# Designing a minibinder against a TetR-type protein

The target was a bacterial HTH tetR-type domain-containing protein, from a family best known for regulating transcription.

Target sequence: MTGPERRQQILRIAADEFASSGLHGGSTDRIAREAGITQAYIFRIFGTKKALFSELVVASFDRVADGMREAAGTATGQQALASMGECYYAMLEDRTSLLLQLQGIAACGDEEVRDAVREAFGRMWNTVVEVTGLDAVTVKAFLAFGMLLNSGAALQIHDVDQPWANGVGTRIHAGLFDHITSETNR

Starting binder, 63 residues: SKKKDDMFIEFIGLALEVQGLTKETLKEAIKTLEKRGSDNPEYQEYLKWLKEKLEELEKKEKQ

Here is the predicted structure of the unmutated complex.
Amino acid sequence: MTGPERRQQILRIAADEFASSGLHGGSTDRIAREAGITQAYIFRIFGTKKALFSELVVASFDRVADGMREAAGTATGQQALASMGECYYAMLEDRTSLLLQLQGIAACGDEEVRDAVREAFGRMWNTVVEVTGLDAVTVKAFLAFGMLLNSGAALQIHDVDQPWANGVGTRIHAGLFDHITSETNR
Amino acid sequence: SKKKDDMFIEFIGLALEVQGLTKETLKEAIKTLEKRGSDNPEYQEYLKWLKEKLEELEKKEKQ
């Protein structure tokens, strides 16, 4: 196994560890054992546990931004927004990446993690603005809904049959279900 | 798929709710849905509704 292949193996194993356990609960000893290497080797390559965690979180946000840009292709406006949203929703099937994003935001009590996550989030925001060309209010609404979708996926809300969970799943697109939505909201 | 169609029109609806239902926003949404295309009945029903809304706005402006 080459050096780059070894690095990627460690990143895949670490992603799963940190997605489930977070920055502080994640174990570099467990990552090392699963990878068949030493903790010393991990620290030599990545520096610190925090640096390894931050790299994975940043990559998860950058992957979303890159995926959405690719999904939009040459489209702009509403078409780009819808294609990017569709792509993001599909990406929520990757629970490791989904949970890494949430773990990264939760770890922002640490200033260094916050700085790294802030920059990655900014790149994602700028990608949506640049690709769609839409106004900040529309982009803000898009990202706010995306965060609700992210939280809902993490909670596995589709498995919950209760009024509040059904309410989270209520459609927001104008018109098609206006008569139904109006009746249920009365 | 039905799920991909549902999410696509969900984000179109989000854009329309924020931007408002104007001739320009409705024309863009209709063009977008026609270009993407789908045999999904709910997709086609939404597209029909958008066209009806545009016609209503255009009729009001001629009066």

The site combined a hydrophobic patch, including target Ala82, Phe142 and Phe145, with a polar border formed by target Gln78, Glu86, Arg171 and His173. Binder helix 1 lay across the patch, with helices 2 and 3 at its edges.

All structures and outcomes came from computational prediction of the interface, and none was measured. Each candidate was built from and compared with the template, the best design up to that point. Below, residues belong to the binder unless marked as the target's.

## 1. p.Lys4Arg + p.Thr32Val

Lys4 in helix 1 rested against target Glu86, and Thr32 in helix 2 against target Gln79. Predicted stability was essentially unchanged, so the starting design remained the template. Arg4 added a salt bridge to target Glu86, while Val32 kept the threonine's contact. The bridge may have offered little because water competes for exposed charges.

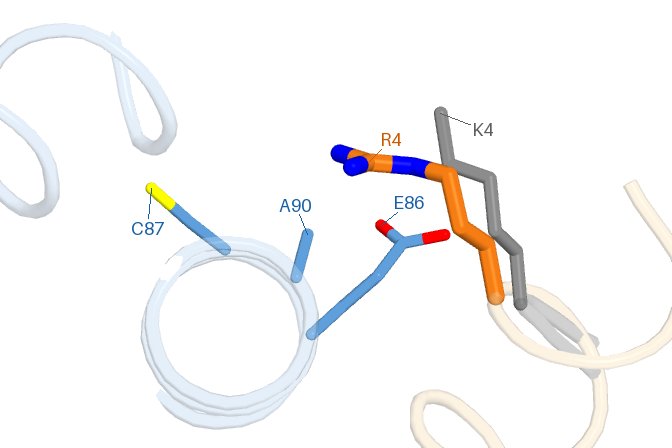
The p.Lys4Arg mutation, with the old side chain in gray, the new one in orange, and target Glu86, Cys87 and Ala90 in blue. Here and below, any dashes link polar atoms that lie close in one sampled model; the description keeps to bonds found in a majority of the models.

## 2. p.Glu10Met + p.Glu42Phe

Glu10 in helix 1 lay against target Phe145, Arg171 and Ile172, hydrogen-bonding to the target's Ile172 backbone and His173. Glu42 in helix 3 formed a salt bridge with target Arg171. The mutations were predicted to destabilize the complex, and no reliable binding pose emerged. Removing two carboxylates probably left this target loop short of polar partners.

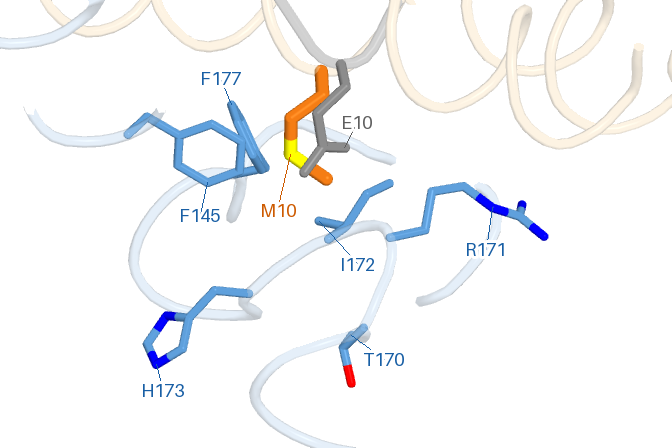
The p.Glu10Met mutation beside target Phe145, Arg171, Ile172 and His173.

## 3. p.Glu10Tyr + p.Glu45Val

The loop-binding Glu10 was replaced together with Glu45, a helix 3 residue without a steady target contact. The prediction was a less stable complex of uncertain geometry. Position 10 was the likelier cause, since tyrosine can hydrogen-bond but lacks glutamate's charge and shape.

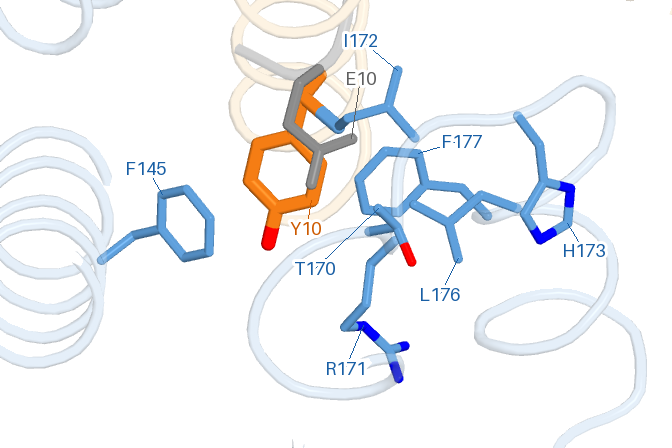
The p.Glu10Tyr mutation near target Phe145, Arg171 and His173.

## 4. p.Glu28Asn

Glu28 in helix 2 leaned on target Gln78 and hydrogen-bonded to its backbone. This mutation alone was predicted to destabilize the complex. The binder could not be placed with confidence, so the reason was unclear, although asparagine's shorter amide may have fitted poorly there.

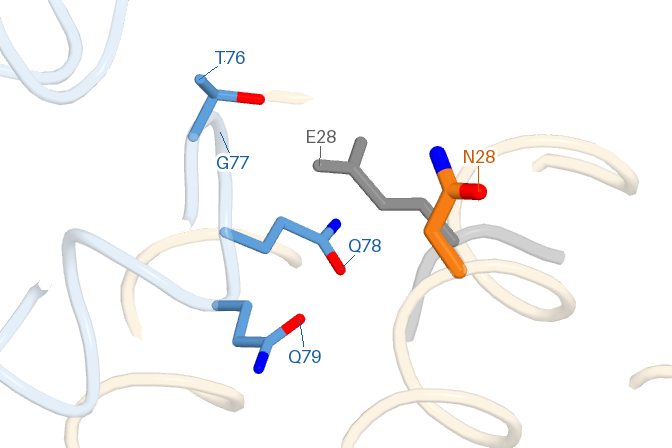
The p.Glu28Asn mutation beside target Gly77, Gln78 and Gln79.

## 5. p.Glu10Ile + p.Gly13His

Gly13, one turn beyond the loop-binding Glu10, only grazed target Ile172 and His173. Destabilization was predicted for the pair, and the new contacts could not be established. Isoleucine cannot supply glutamate's side-chain hydrogen bonds, and histidine may also have crowded the loop.

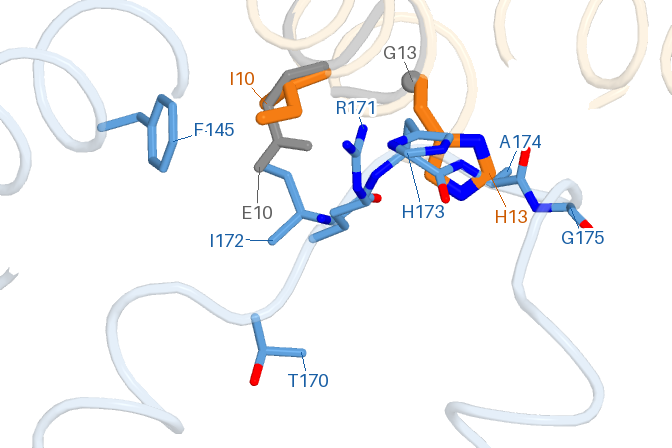
The p.Glu10Ile + p.Gly13His candidate, laid onto the template's pose, near target Arg171, Ile172 and His173.

## 6. p.Phe11Leu + p.Leu14Val

In helix 1, Phe11 nestled among target Ala82, Gly85, Phe142, Phe145 and Leu149, while Leu14 touched target Ala141 and Phe145. Shrinking both was predicted to destabilize the complex and left its arrangement uncertain. The replacements were still hydrophobic, which suggested that the patch also required enough volume and a matching shape.

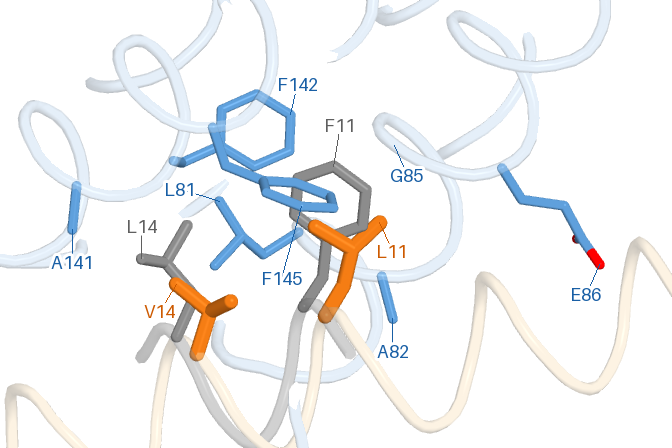
The p.Phe11Leu + p.Leu14Val mutations facing target Ala82, Ala141, Phe142 and Phe145.

## 7. p.Gln19Lys + p.Glu42Asp

Gln19 in helix 1 hydrogen-bonded to target Gln78, and Glu42 paired with target Arg171. The computed complex was destabilized, with no dependable pose. Lysine may have brought a charge too near target Leu134, or aspartate may have had too little reach, but the two effects could not be separated.

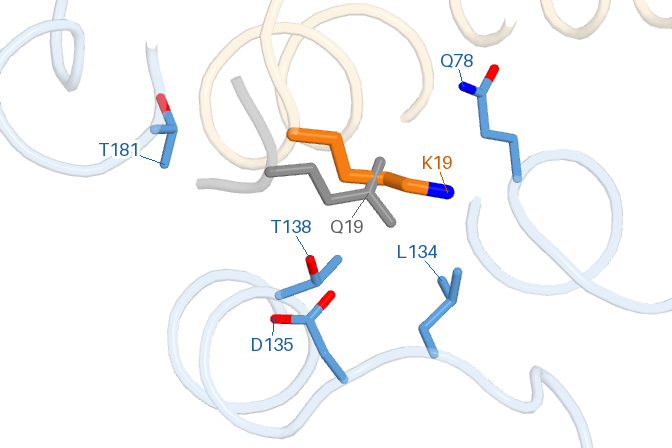
The p.Gln19Lys mutation near target Gln78, Leu134 and Thr138.

## 8. p.Val18Pro

Val18, late in helix 1, sat against target Val137 and Thr138. Proline here was predicted to destabilize the complex, and the binding mode was unresolved. Because proline lacks the backbone NH needed for helical hydrogen bonding, it plausibly distorted this stretch of helix.

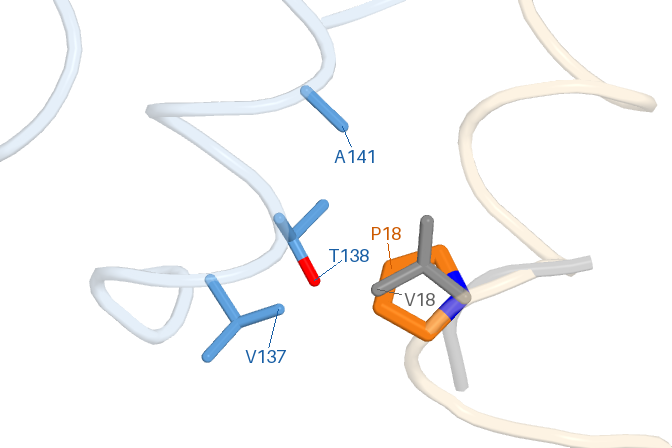
The p.Val18Pro candidate, laid onto the template's pose, beside target Val137, Thr138 and Ala141.

## 9. p.Glu10Trp + p.Lys35Leu

Glu10 hydrogen-bonded to the target loop, whereas Lys35 in helix 2 merely brushed target Gln79. The pair destabilized the modelled complex and gave no trustworthy placement. The bulky, uncharged indole probably could not stand in for a carboxylate, although the second mutation may have contributed.

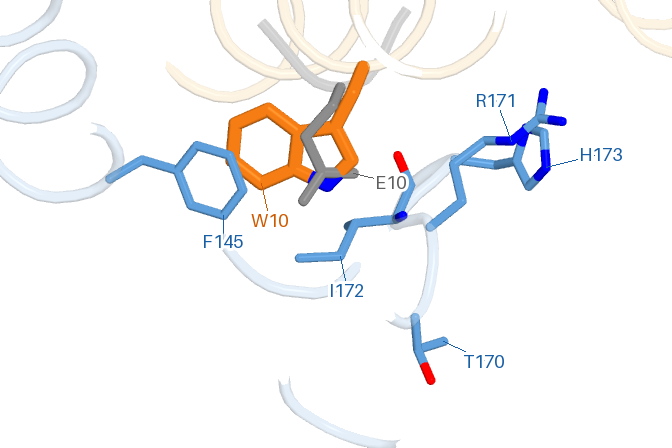
The p.Glu10Trp mutation near target Phe145, Arg171 and Ile172.

## 10. p.Phe11Tyr + p.Glu28Lys

Phe11 occupied the hydrophobic patch, and Glu28 bonded to the backbone of target Gln78. Changing both was predicted to destabilize the complex, with no settled pose to inspect. Either could have been responsible: burying a hydroxyl is costly, and lysine's charged amine cannot accept a hydrogen bond.

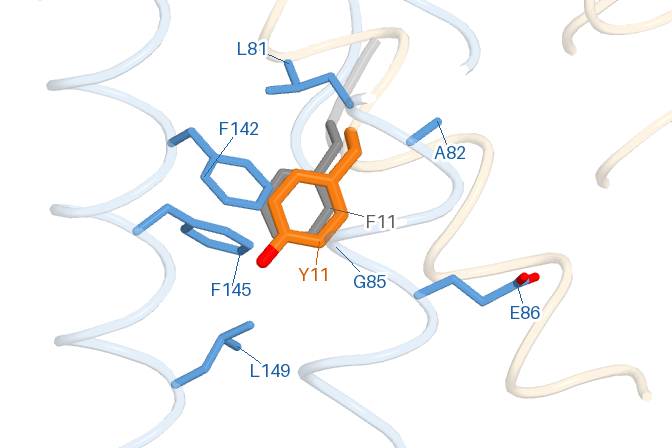
The p.Phe11Tyr mutation among target Ala82, Gly85, Phe142 and Phe145.

## 11. p.Met7Asn + p.Glu28Ser

Met7 in helix 1 touched target Tyr89 and Leu149, while Glu28 engaged target Gln78. Together the mutations were predicted to stabilize the complex, and this candidate became the template.

Asn7 stayed against target Tyr89 and hydrogen-bonded to target Arg171, while Ser28 bonded to target Gln78. Glu10 gained a hydrogen bond to target Tyr89, which Phe11 now touched too. Target Arg171 exchanged its salt bridges with Asp6 and Glu42 for one with Glu10. This reorganized polar network may explain the gain, though neither mutation was tested alone.

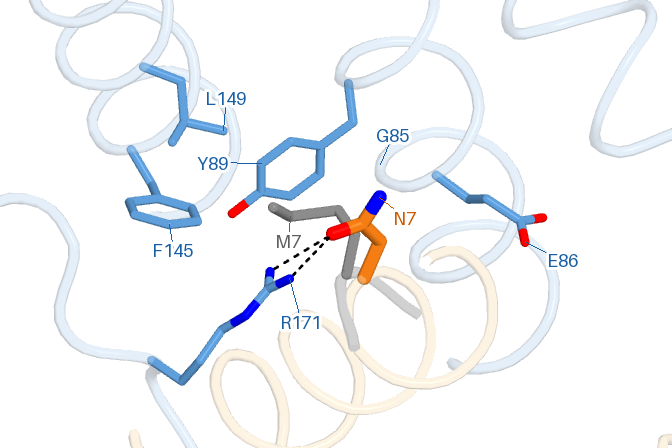
The p.Met7Asn mutation beside target Tyr89, Leu149 and Arg171.

## 12. p.Glu17Met

Glu17 in helix 1 scarcely reached target Ala174. Methionine stabilized the predicted complex and was carried forward. Met17 itself only skimmed target Ile172 and Leu176. Elsewhere, Ala15, Lys35 and Trp49 gained contacts with target Gln78, Gln79 and Leu176, respectively, while Thr25 lost its backbone hydrogen bond to target Gln78. Removing a charge beside nonpolar target residues may have let the surfaces settle together.

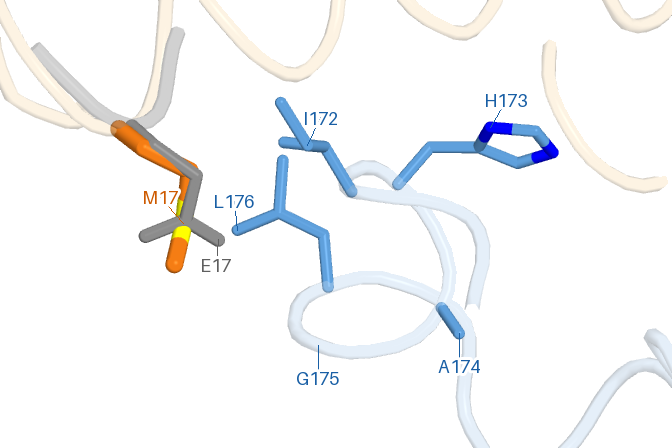
The p.Glu17Met mutation near target Ile172, Ala174 and Leu176.

## 13. p.Glu10Asp

Glu10 now bonded to the target's Tyr89, Arg171 and Ile172 backbone. Shortening it by one methylene group was predicted to destabilize the complex. Yet Asp10 kept those partners and added hydrogen bonds to target His173, while Trp49 lost contact with target Leu176. The contacts did not clearly explain the result, but charge alone appeared insufficient here.

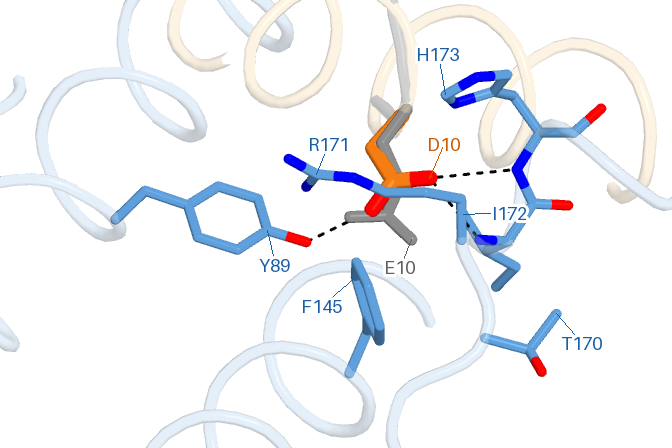
The p.Glu10Asp mutation among target Tyr89, Arg171, Ile172 and His173.

## 14. p.Lys4Ala + p.Val18Phe

In this template Lys4 made only glancing contact with target Glu86, and Val18 rested on target Val137 and Thr138. A large destabilization of the complex was predicted. Ala4 remained marginal, whereas Phe18 left valine's partners for target Ala141. The ring was probably too large for valine's niche, although the loss of lysine's charge could also have mattered.

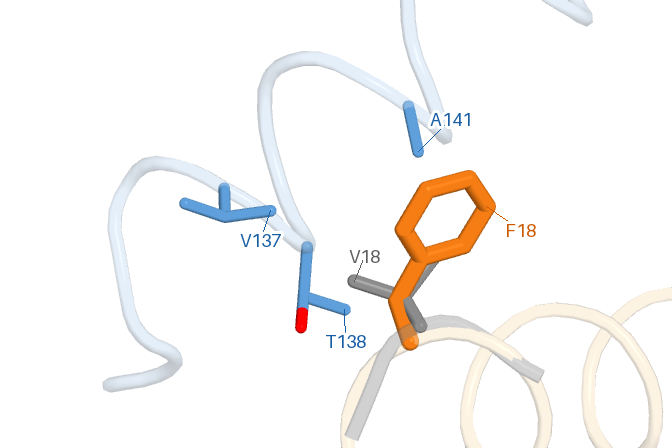
The p.Val18Phe mutation beside target Val137, Thr138 and Ala141.

## 15. p.Gln19Met + p.Ser28Glu

Gln19 and Ser28 both hydrogen-bonded to target Gln78, and the second mutation restored the starting residue. The combination was predicted to stabilize the complex and was kept.

Met19 settled against target Leu134. Glu28 lay against target Gln78, bonding to both its backbone and side chain. The Thr25 backbone regained its bond to that residue as the Ala29 backbone lost one, and Lys35 left target Gln79. New hydrophobic packing and a fuller hold on the glutamine may both have helped.

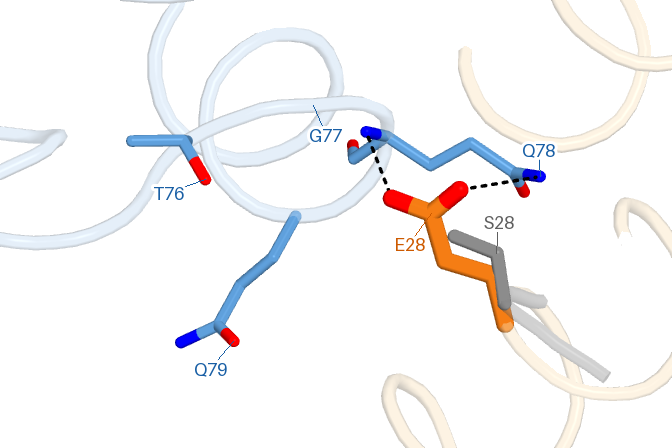
The p.Ser28Glu mutation beside target Gly77, Gln78 and Gln79.

## The final design and what the target wants

Candidate 15 was the best overall. It differed from the start by p.Met7Asn + p.Glu17Met + p.Gln19Met, and its complex was predicted to be far more stable.

Final sequence: SKKKDDNFIEFIGLALMVMGLTKETLKEAIKTLEKRGSDNPEYQEYLKWLKEKLEELEKKEKQ

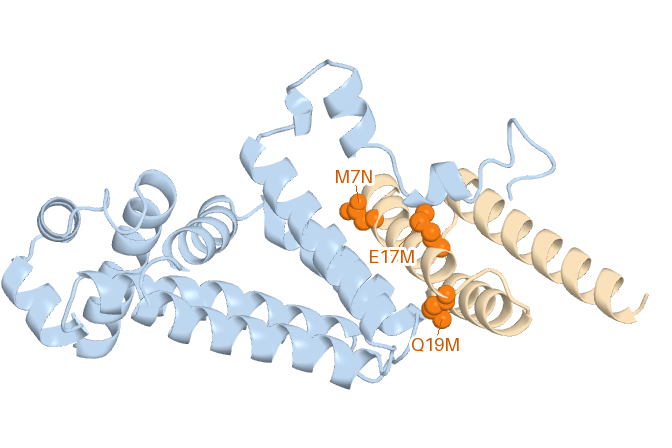
The final complex, with the target in pale blue, the binder in pale orange, and the changed side chains Asn7, Met17 and Met19 as orange spheres.

The predictions favored an interface carried by helix 1, with Phe11 and Leu14 filling the patch around target Phe142 and Phe145, and a compact Val18 against target Val137 and Thr138. At the polar border they favored glutamate at position 10, joined by Asn7 near target Tyr89 and Arg171. Position 28 needed a suitably shaped hydrogen-bonding partner for target Gln78: glutamate served in the best design and serine in an earlier template, whereas asparagine fared poorly. Methionine suited the nonpolar margins at positions 17 and 19, though only the former was tested alone.

The predictions argued against aspartate at position 10 and proline at 18. With less certainty, because the mutations came in pairs, they also disfavored hydrophobic or aromatic residues at 10, smaller side chains at 11 and 14, tyrosine at 11, a bulky ring at 18, and lysine at 19 or 28.